Interviewer: The target is a bacterial Photosynthesis system II assembly factor Ycf48/Hcf136-like domain-containing protein: MGQMINRGKEMIRISPKQPNKIEYSTNGGRSWNTRSSSSSYGDFSDLTENGKEILGTTSKGLYYSTNDGRSWNKRS

The starting antibody Fv, numbered sequentially along each chain, is: VH: QITLKESGPTLVKPTQTLTLTCTFSGFSDSEDGVQDSWIRQPPGKALEWLALIFSLGHSSNNPSLKSRLTVTKDTSKNQVVLTMTNMDPVDTATYYCARELFDDFSDYWGQGTLVTVSS VL: DIQMTQSPSSLSTSVGDRVTITCRASQGFEVELAWYQQKPGKAPKLLIYENGKLASGVASRFSGSGSGTDFTFTISSLQPEDVATYFCQQNTDNVYTFGQGTKLEIK

Backbone model:
């Protein structure tokens, strides 16, 4: 499940239409709202849970989020 | 020192096209990690969401007005532009622009501009 | 299109009272809800996002609860500065709909 993860009551995914966008659903994927949309991170290709954080593989490197994908920091 | 300012005509005639500009000032990274919106409010009535646009120019429009609305973003000028075709007296309202930052949940609104549609 | 039915349309009560406003979404699946405050002559201000999360700088007497299609906004102890119109707003697929508003006044 490289492009989607489950976190609590949310499904979180890389937008199929815009790979620089992270989306979330609270209704089993019936609808998707924007969690973040930024050019700074690059294009996401993979999401993986890593304990309390999410790892995102992007065209600019490895990023992580501690706030459910709202903002991302580059891993070293 | 953060401000949003709506600018454009305050009086338009029926069938004319309205163009409104929102100018953003005081944001440190004004073109990234944001969602910009247009909302209107007829005098004494409810708020009505019109459209939004994201940092890379992708947008979503109110489906009841979709064919009449265009929203664009000019990052070099820190501006978002709403174009609304075929104006009618029922479109008389105060028009607001707003910005939401994804990182910290902050929202910012302009003071609004009243647009009157009258012959 | 999702419609938001907000109740009551107006409310007059006393300083210190508990205020409750409700919103219902028209479709049969969960929406995400926000609550806005609009004082006369001013732009709206976000109070509550994601059903019940308090926006930055907003007083703790404001709260939101509910899920699915039924939502409640509460002021635990009404203050004079809370005179305003309150709107709920849903977000589904980046399409937003406001409720019709609740005008709150002090007796």
């Amino acid at each position: 499940m490289g492009q989607m993860i489950n976190r609590g009551k949310e499904m979180i995914r890389i937008s199929p239409k815009q790979p620089n966008k992270i989306e979330y659903s609270t209704n089993g994927g019936r609808s998707w709202n924007t969690r973040s949309s930024s050019s700074s991170y690059g294009d996401f290709s993979d999401l993986t849970e890593n304990g309390k954080e999410i790892l995102g593989t992007t065209s600019k490197g490895l990023y992580y989020s501690t706030n459910d994908g709202r903002s991302w920091n580059k891993r070293s | 020192q953060i401000t949003l300012k709506e600018s454009g005509p305050t009086l338009v005639k029926p069938t004319q096209t309205l163009t409104l500009t929102c100018t953003f000032s005081g944001f440190s990274d004004s073109e990234d990690g944001v969602q910009d919106s247009w909302i209107r409010q007829p005098p004494g009535k409810a708020l009505e969401w019109l459209a939004l646009i994201f940092s890379l120019g992708h947008s979503s429009n109110n489906p009841s007005l979709k064919s009449r609305l265009t929203v664009t973003k000019d990052t070099s000028k820190n501006q978002v532009v709403l174009t609304m075709t075929n104006m009618d007296p029922v479109d008389t309202a105060t028009y607001y622009c707003a910005r939401e930052l994804f990182d910290d949940f902050s929202d910012y609104w302009g003071q609004g501009t009243l647009v009157t549609v009258s012959s | 299109d999702i419609q938001m039915t907000q109740s009551p349309s107006s409310l007059s009560t006393s300083v210190g009272d508990r205020v409750t406003i409700t919103c219902r979404a028209s479709q049969g699946f969960e929406v995400e809800l926000a609550w806005y405050q609009q004082k006369p002559g001013k732009a709206p201000k976000l109070l509550i996002y994601e059903n019940g999360k308090l926006a930055s700088g907003v007083a703790s007497r404001f709260s939101g609860s509910g899920s699915g299609t039924d939502f409640t906004f509460t002021i635990s102890s009404l203050q004079p500065e809370d005179v305003a119109t309150y709107f709920c707003q849903q977000n589904t697929d980046n399409v937003y709909t406001f409720g019709q508003g609740t005008k709150l006044e002090i007796k």

Designer: All structures here, and all calls on whether binding rises, falls or holds, are computed rather than measured.

Interviewer: Does heavy-chain H58F, in CDR-H2, weaken the interaction with the target?

Designer: No, the predicted interaction is essentially unaffected. Histidine hydrogen-bonds to the target's Gln18, whereas phenylalanine lies against its Lys21 and Thr34. Heavy-chain Asp32 also trades contacts with target Ser38 to Ser40 for Tyr41. The exchanges seem to cancel, so the starting design remains the reference for comparison.

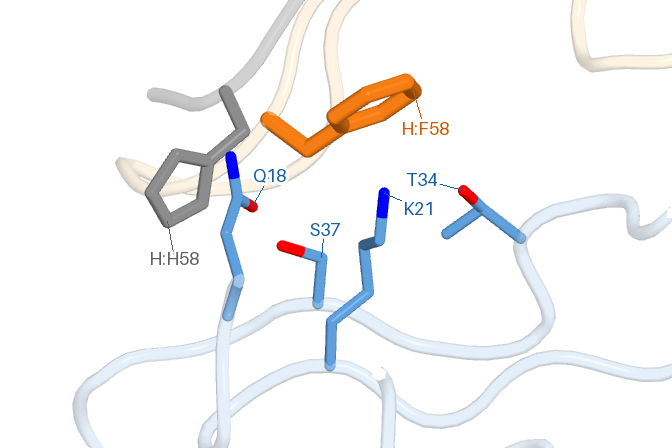
Heavy-chain H58F near target Gln18, Lys21 and Thr34, with the old side chain gray, the new one orange and target residues blue. The close-ups each come from a single predicted structure, whose polar contacts are dashed; some don't hold up in repeat predictions, and the text doesn't count them.

Interviewer: Give a verdict on light-chain N94Q, in CDR-L3: tighter, looser or the same?

Designer: Much looser, by prediction. Asn94 hydrogen-bonds to both the backbone and side chain of target Thr34. Glutamine keeps the amide but may reach too far, though the mutant has no reliable pose to confirm that.

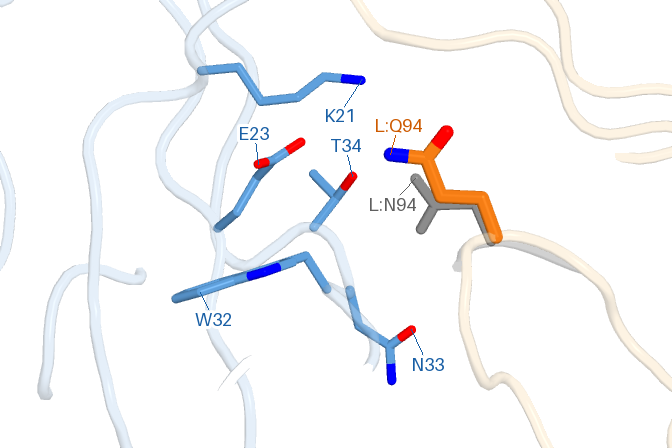
Light-chain N94Q, overlaid on the reference pose near target Lys21 and Thr34.

Interviewer: Could light-chain D93Y, next door, boost affinity?

Designer: No, it is predicted to reduce binding sharply. Asp93 rests against target Ser31 and hydrogen-bonds to the Trp32 backbone, while its own backbone bonds to Asn33. The mutant cannot be placed with confidence; a bulky ring may disrupt that close fit.

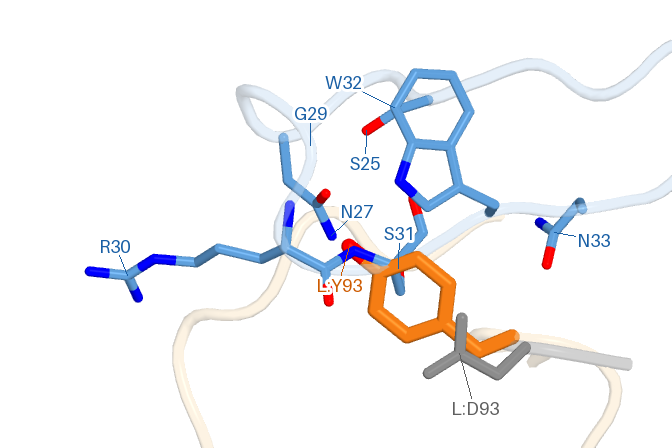
Light-chain D93Y, overlaid on the reference pose near target Ser31, Trp32 and Asn33.

Interviewer: Does the light-chain framework substitution Y49F weaken the interaction?

Designer: No, modelled binding is about level. Tyr49 only grazes target Arg70, and phenylalanine makes no lasting contact, so the hydroxyl looks dispensable. Heavy-chain Asp32 picks up a hydrogen bond to target Ser39, but the reference stays unchanged.

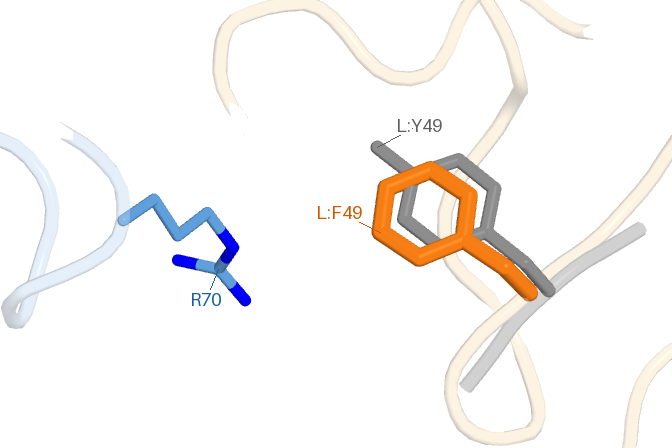
Light-chain Y49F beside target Arg70.

Interviewer: What is the verdict on heavy-chain F54H, in CDR-H2?

Designer: Far looser, as computed. Phe54 sits against target Lys21, Thr34 and Ser37. Histidine is smaller and more polar, so it probably covers that patch poorly, although its pose is uncertain.

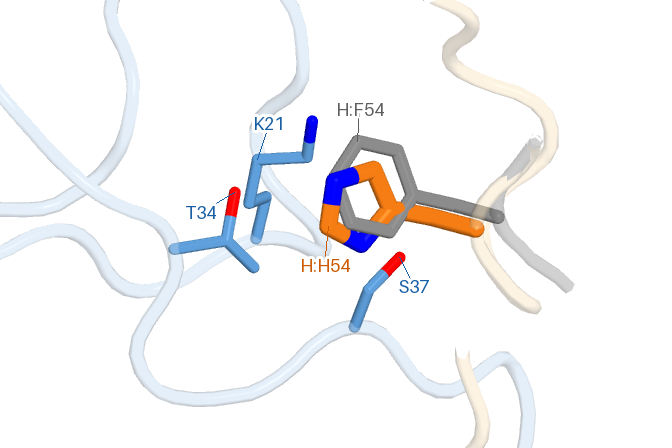
Heavy-chain F54H, overlaid on the reference pose near target Lys21, Thr34 and Ser37.

Interviewer: Could light-chain N91S, in CDR-L3, strengthen binding?

Designer: No, predicted binding falls steeply, and no dependable pose emerges. Asn91 bonds to target Asn33 through its backbone, which serine also has, so that contact doesn't explain the loss. Perhaps the asparagine side chain supports the loop's shape.

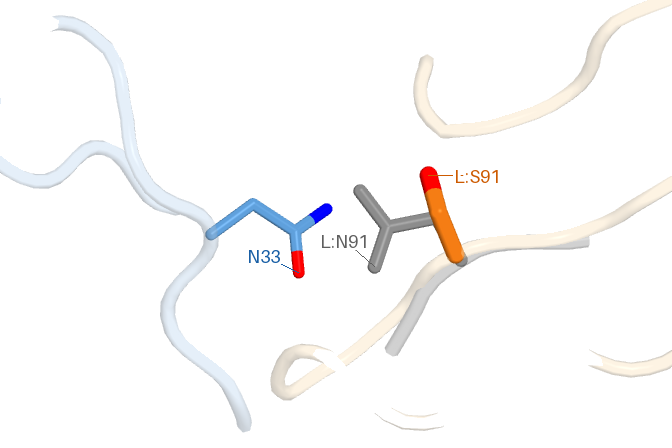
Light-chain N91S, overlaid on the reference pose near target Asn33.

Interviewer: Does light-chain N94D weaken the interaction?

Designer: No, the predicted interaction tightens. Aspartate keeps both hydrogen bonds to target Thr34 and adds a salt bridge to Lys21, while heavy-chain Asp32 gains a bond to target Ser39. Unlike glutamine, aspartate matches asparagine's length, which probably lets it add charge without disturbing the fit. This mutant becomes the reference.

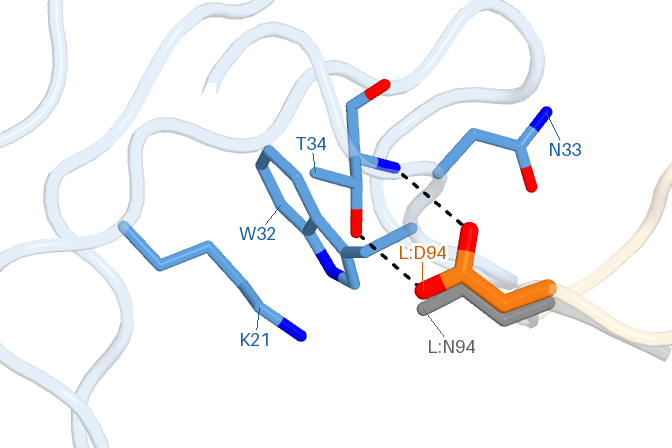
Light-chain N94D with target Lys21 and Thr34.

Interviewer: Tighter, looser or the same for heavy-chain D32K, in CDR-H1?

Designer: Tighter, in the prediction. Asp32 hydrogen-bonds to target Ser38, Ser39 and Ser40. The longer lysine instead lies against target Ser71 and bonds to Asn73, while the backbone of heavy-chain Glu31 takes over target Ser38 and Ser40. The loop seems to gain a second foothold while retaining much of the first. D32K joins N94D in the reference.

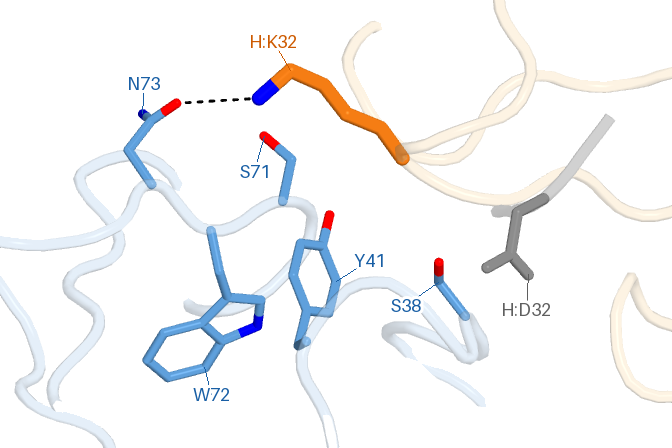
Heavy-chain D32K with target Ser38, Ser71 and Asn73.

Interviewer: Could light-chain D93L boost affinity?

Designer: No, binding is expected to drop heavily, and the pose is unresolved. Leucine branches like aspartate but is nonpolar, so it cannot supply the side-chain hydrogen bond to the backbone of target Trp32. That may be the cost.

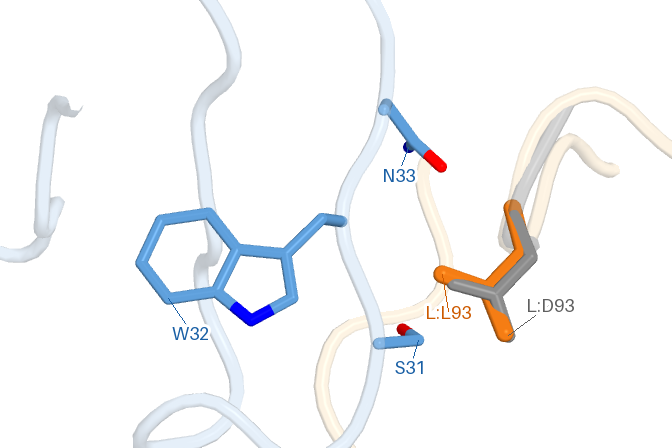
Light-chain D93L, overlaid on the reference pose near target Ser31, Trp32 and Asn33.

Interviewer: Does heavy-chain E31Q, in CDR-H1, weaken the interaction?

Designer: Yes, greatly, according to the prediction. Glu31's backbone bonds to target Ser38 and Ser40 vanish, and glutamine finds no stable contact. Heavy-chain Lys32 leaves target Ser71 and Asn73 for Tyr41, and heavy-chain Asp103 loses its backbone bond to target Asn67. The negative charge may help position the loop.

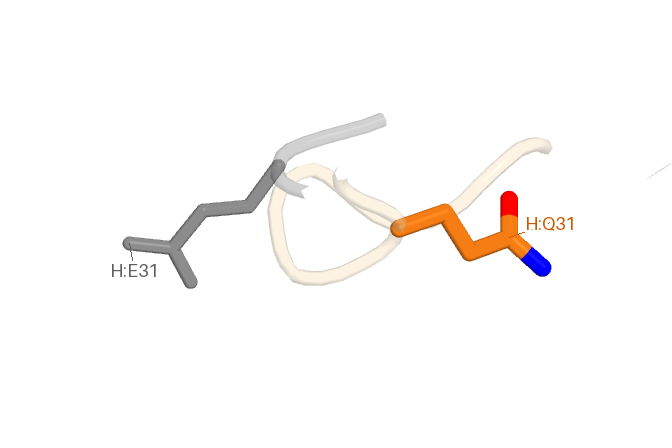
Heavy-chain E31Q, with no target residue close enough to be drawn.

Interviewer: Your verdict on heavy-chain D103S, in CDR-H3?

Designer: Much looser, as modelled. Asp103 hydrogen-bonds to Asn67 and Ser71 in a target loop and nestles against the latter. Serine is probably too short to bridge them, though there is no trustworthy pose to check.

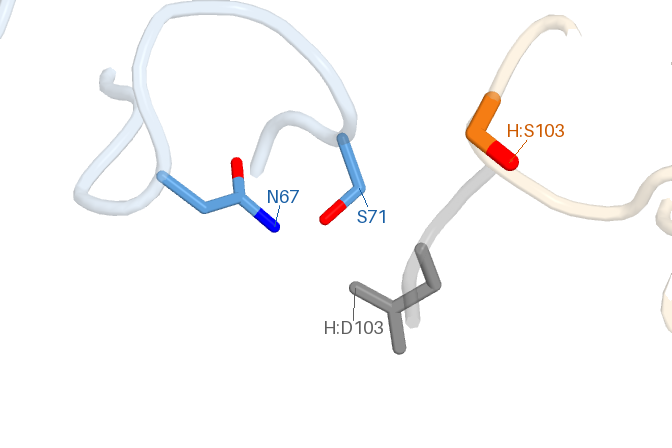
Heavy-chain D103S, overlaid on the reference pose near target Asn67 and Ser71.

Interviewer: Could light-chain E32A, in CDR-L1, improve binding?

Designer: No, computed binding is far weaker. Glu32 lies against target Tyr24 and hydrogen-bonds to it, whereas alanine touches Asn33 instead. Heavy-chain Glu31 and Lys32 lose contacts too. New ones appear, including light-chain Glu50 against target Tyr24, but apparently cannot replace the long polar side chain.

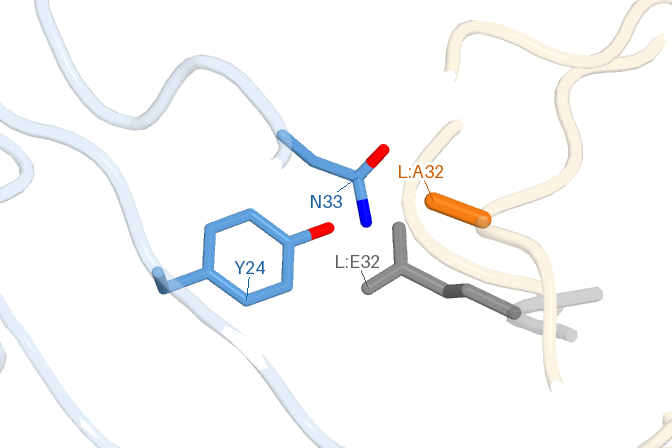
Light-chain E32A with target Tyr24 and Asn33.

Interviewer: Does light-chain D93S weaken the interaction?

Designer: Yes, it is predicted to weaken it severely, leaving no credible pose. Small, polar serine fares like tyrosine and leucine, so bulk alone is not the explanation. The target's Ser31 to Asn33 stretch seems to need aspartate's particular reach and hydrogen-bond acceptors.

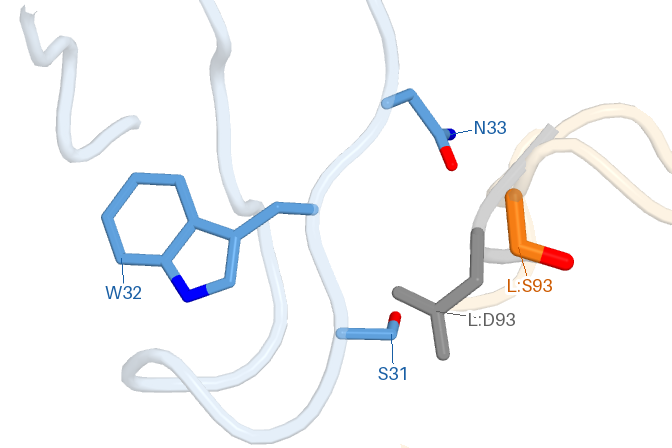
Light-chain D93S, overlaid on the reference pose near target Ser31, Trp32 and Asn33.

Interviewer: Is light-chain E50W, in CDR-L2, tighter, looser or the same?

Designer: Far looser, by prediction. Glu50 sits near the target's like-charged Glu10 but forms salt bridges with its Arg35 and Arg70. Tryptophan merely brushes target Tyr24 and Arg35. Losing the bridges probably outweighs any relief from repulsion, including that between light-chain Lys53 and target Arg70.

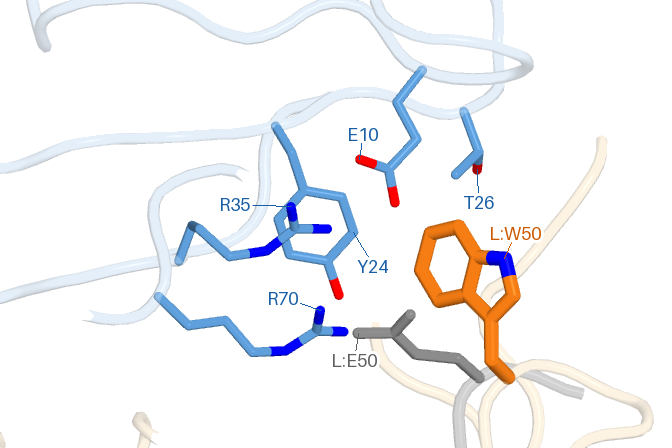
Light-chain E50W with target Glu10, Tyr24, Arg35 and Arg70.

Interviewer: Could light-chain T92H, in CDR-L3, boost affinity?

Designer: No, a large loss is predicted, with no reliable pose. Thr92 hardly meets target Ser31 and Asn33, so its contacts don't explain this. A ring in place of compact threonine might distort the loop.

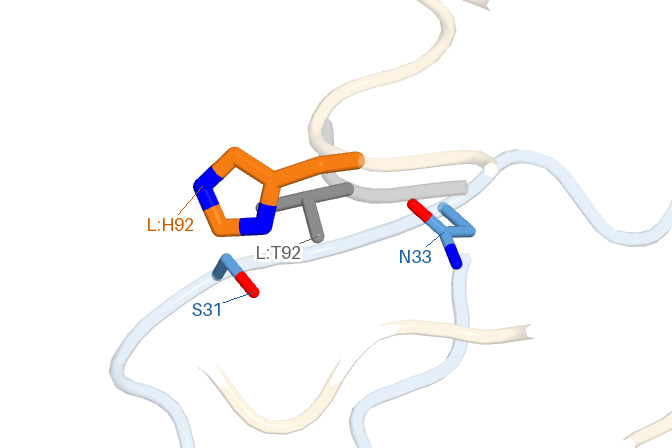
Light-chain T92H, overlaid on the reference pose near target Ser31 and Asn33.

Interviewer: Does heavy-chain S55D, in CDR-H2, weaken the interaction?

Designer: No, the modelled interaction tightens. Serine skims target Ser37, and aspartate only skims Ser37 and Ser38, so the benefit may be indirect. Heavy-chain Lys32 gains hydrogen bonds with target Tyr41 and the Trp72 backbone. Heavy-chain Phe54 settles against target Lys21, although heavy-chain Leu56 loses touch with target Ser38. The substitution is carried forward.

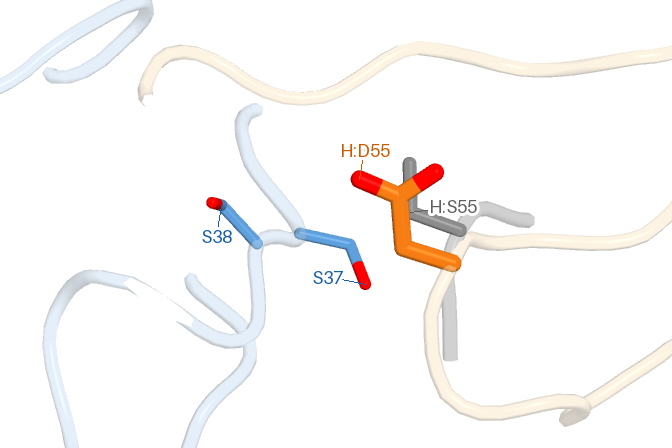
Heavy-chain S55D with target Ser37 and Ser38.

Interviewer: Which design comes out best overall?

Designer: The one combining light-chain N94D with heavy-chain D32K and S55D. It is predicted to bind far better than the start, with a confidently modelled interface. Its sequence is: VH: QITLKESGPTLVKPTQTLTLTCTFSGFSDSEKGVQDSWIRQPPGKALEWLALIFDLGHSSNNPSLKSRLTVTKDTSKNQVVLTMTNMDPVDTATYYCARELFDDFSDYWGQGTLVTVSS VL: DIQMTQSPSSLSTSVGDRVTITCRASQGFEVELAWYQQKPGKAPKLLIYENGKLASGVASRFSGSGSGTDFTFTISSLQPEDVATYFCQQNTDDVYTFGQGTKLEIK

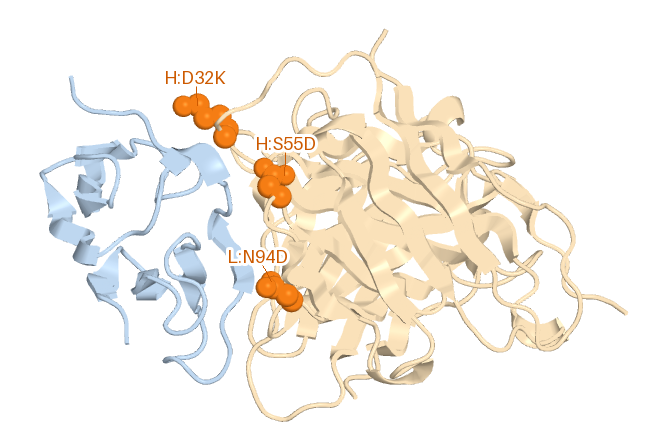
The whole final complex, with the target pale blue, the binder pale orange and side chains that differ from the start as orange spheres.

Interviewer: So what does this target want from a binder?

Designer: On the light chain, the predictions favor closely fitted polar residues. Asn91, Asp93 and Asp94 hydrogen-bond along the target's Trp32 to Thr34. Asp94's salt bridge to target Lys21 is absent from the final model, so it is an uncertain explanation for that gain. Light-chain Glu32 suits target Tyr24, and light-chain Glu50 pairs with target Arg70.

On the heavy chain, they favor aromatic Phe54 over target Lys21, Thr34 and Ser37; Phe102, never varied, also covers target Thr34 to Ser37. Heavy-chain Asp103 and the long Lys32 hold the target loop from Asn67 to Asn73, while acidic residues at heavy-chain 31 and 55 seem to help indirectly.

Heavy-chain 58 and light-chain 49 tolerate phenylalanine without gain. The predictions argue against neutralizing heavy-chain Glu31 or Asp103, or light-chain Glu32, Glu50 or Asp93. They also disfavor histidine at heavy-chain 54 or light-chain 92, a shorter side chain at light-chain 91, and a longer one at light-chain 94.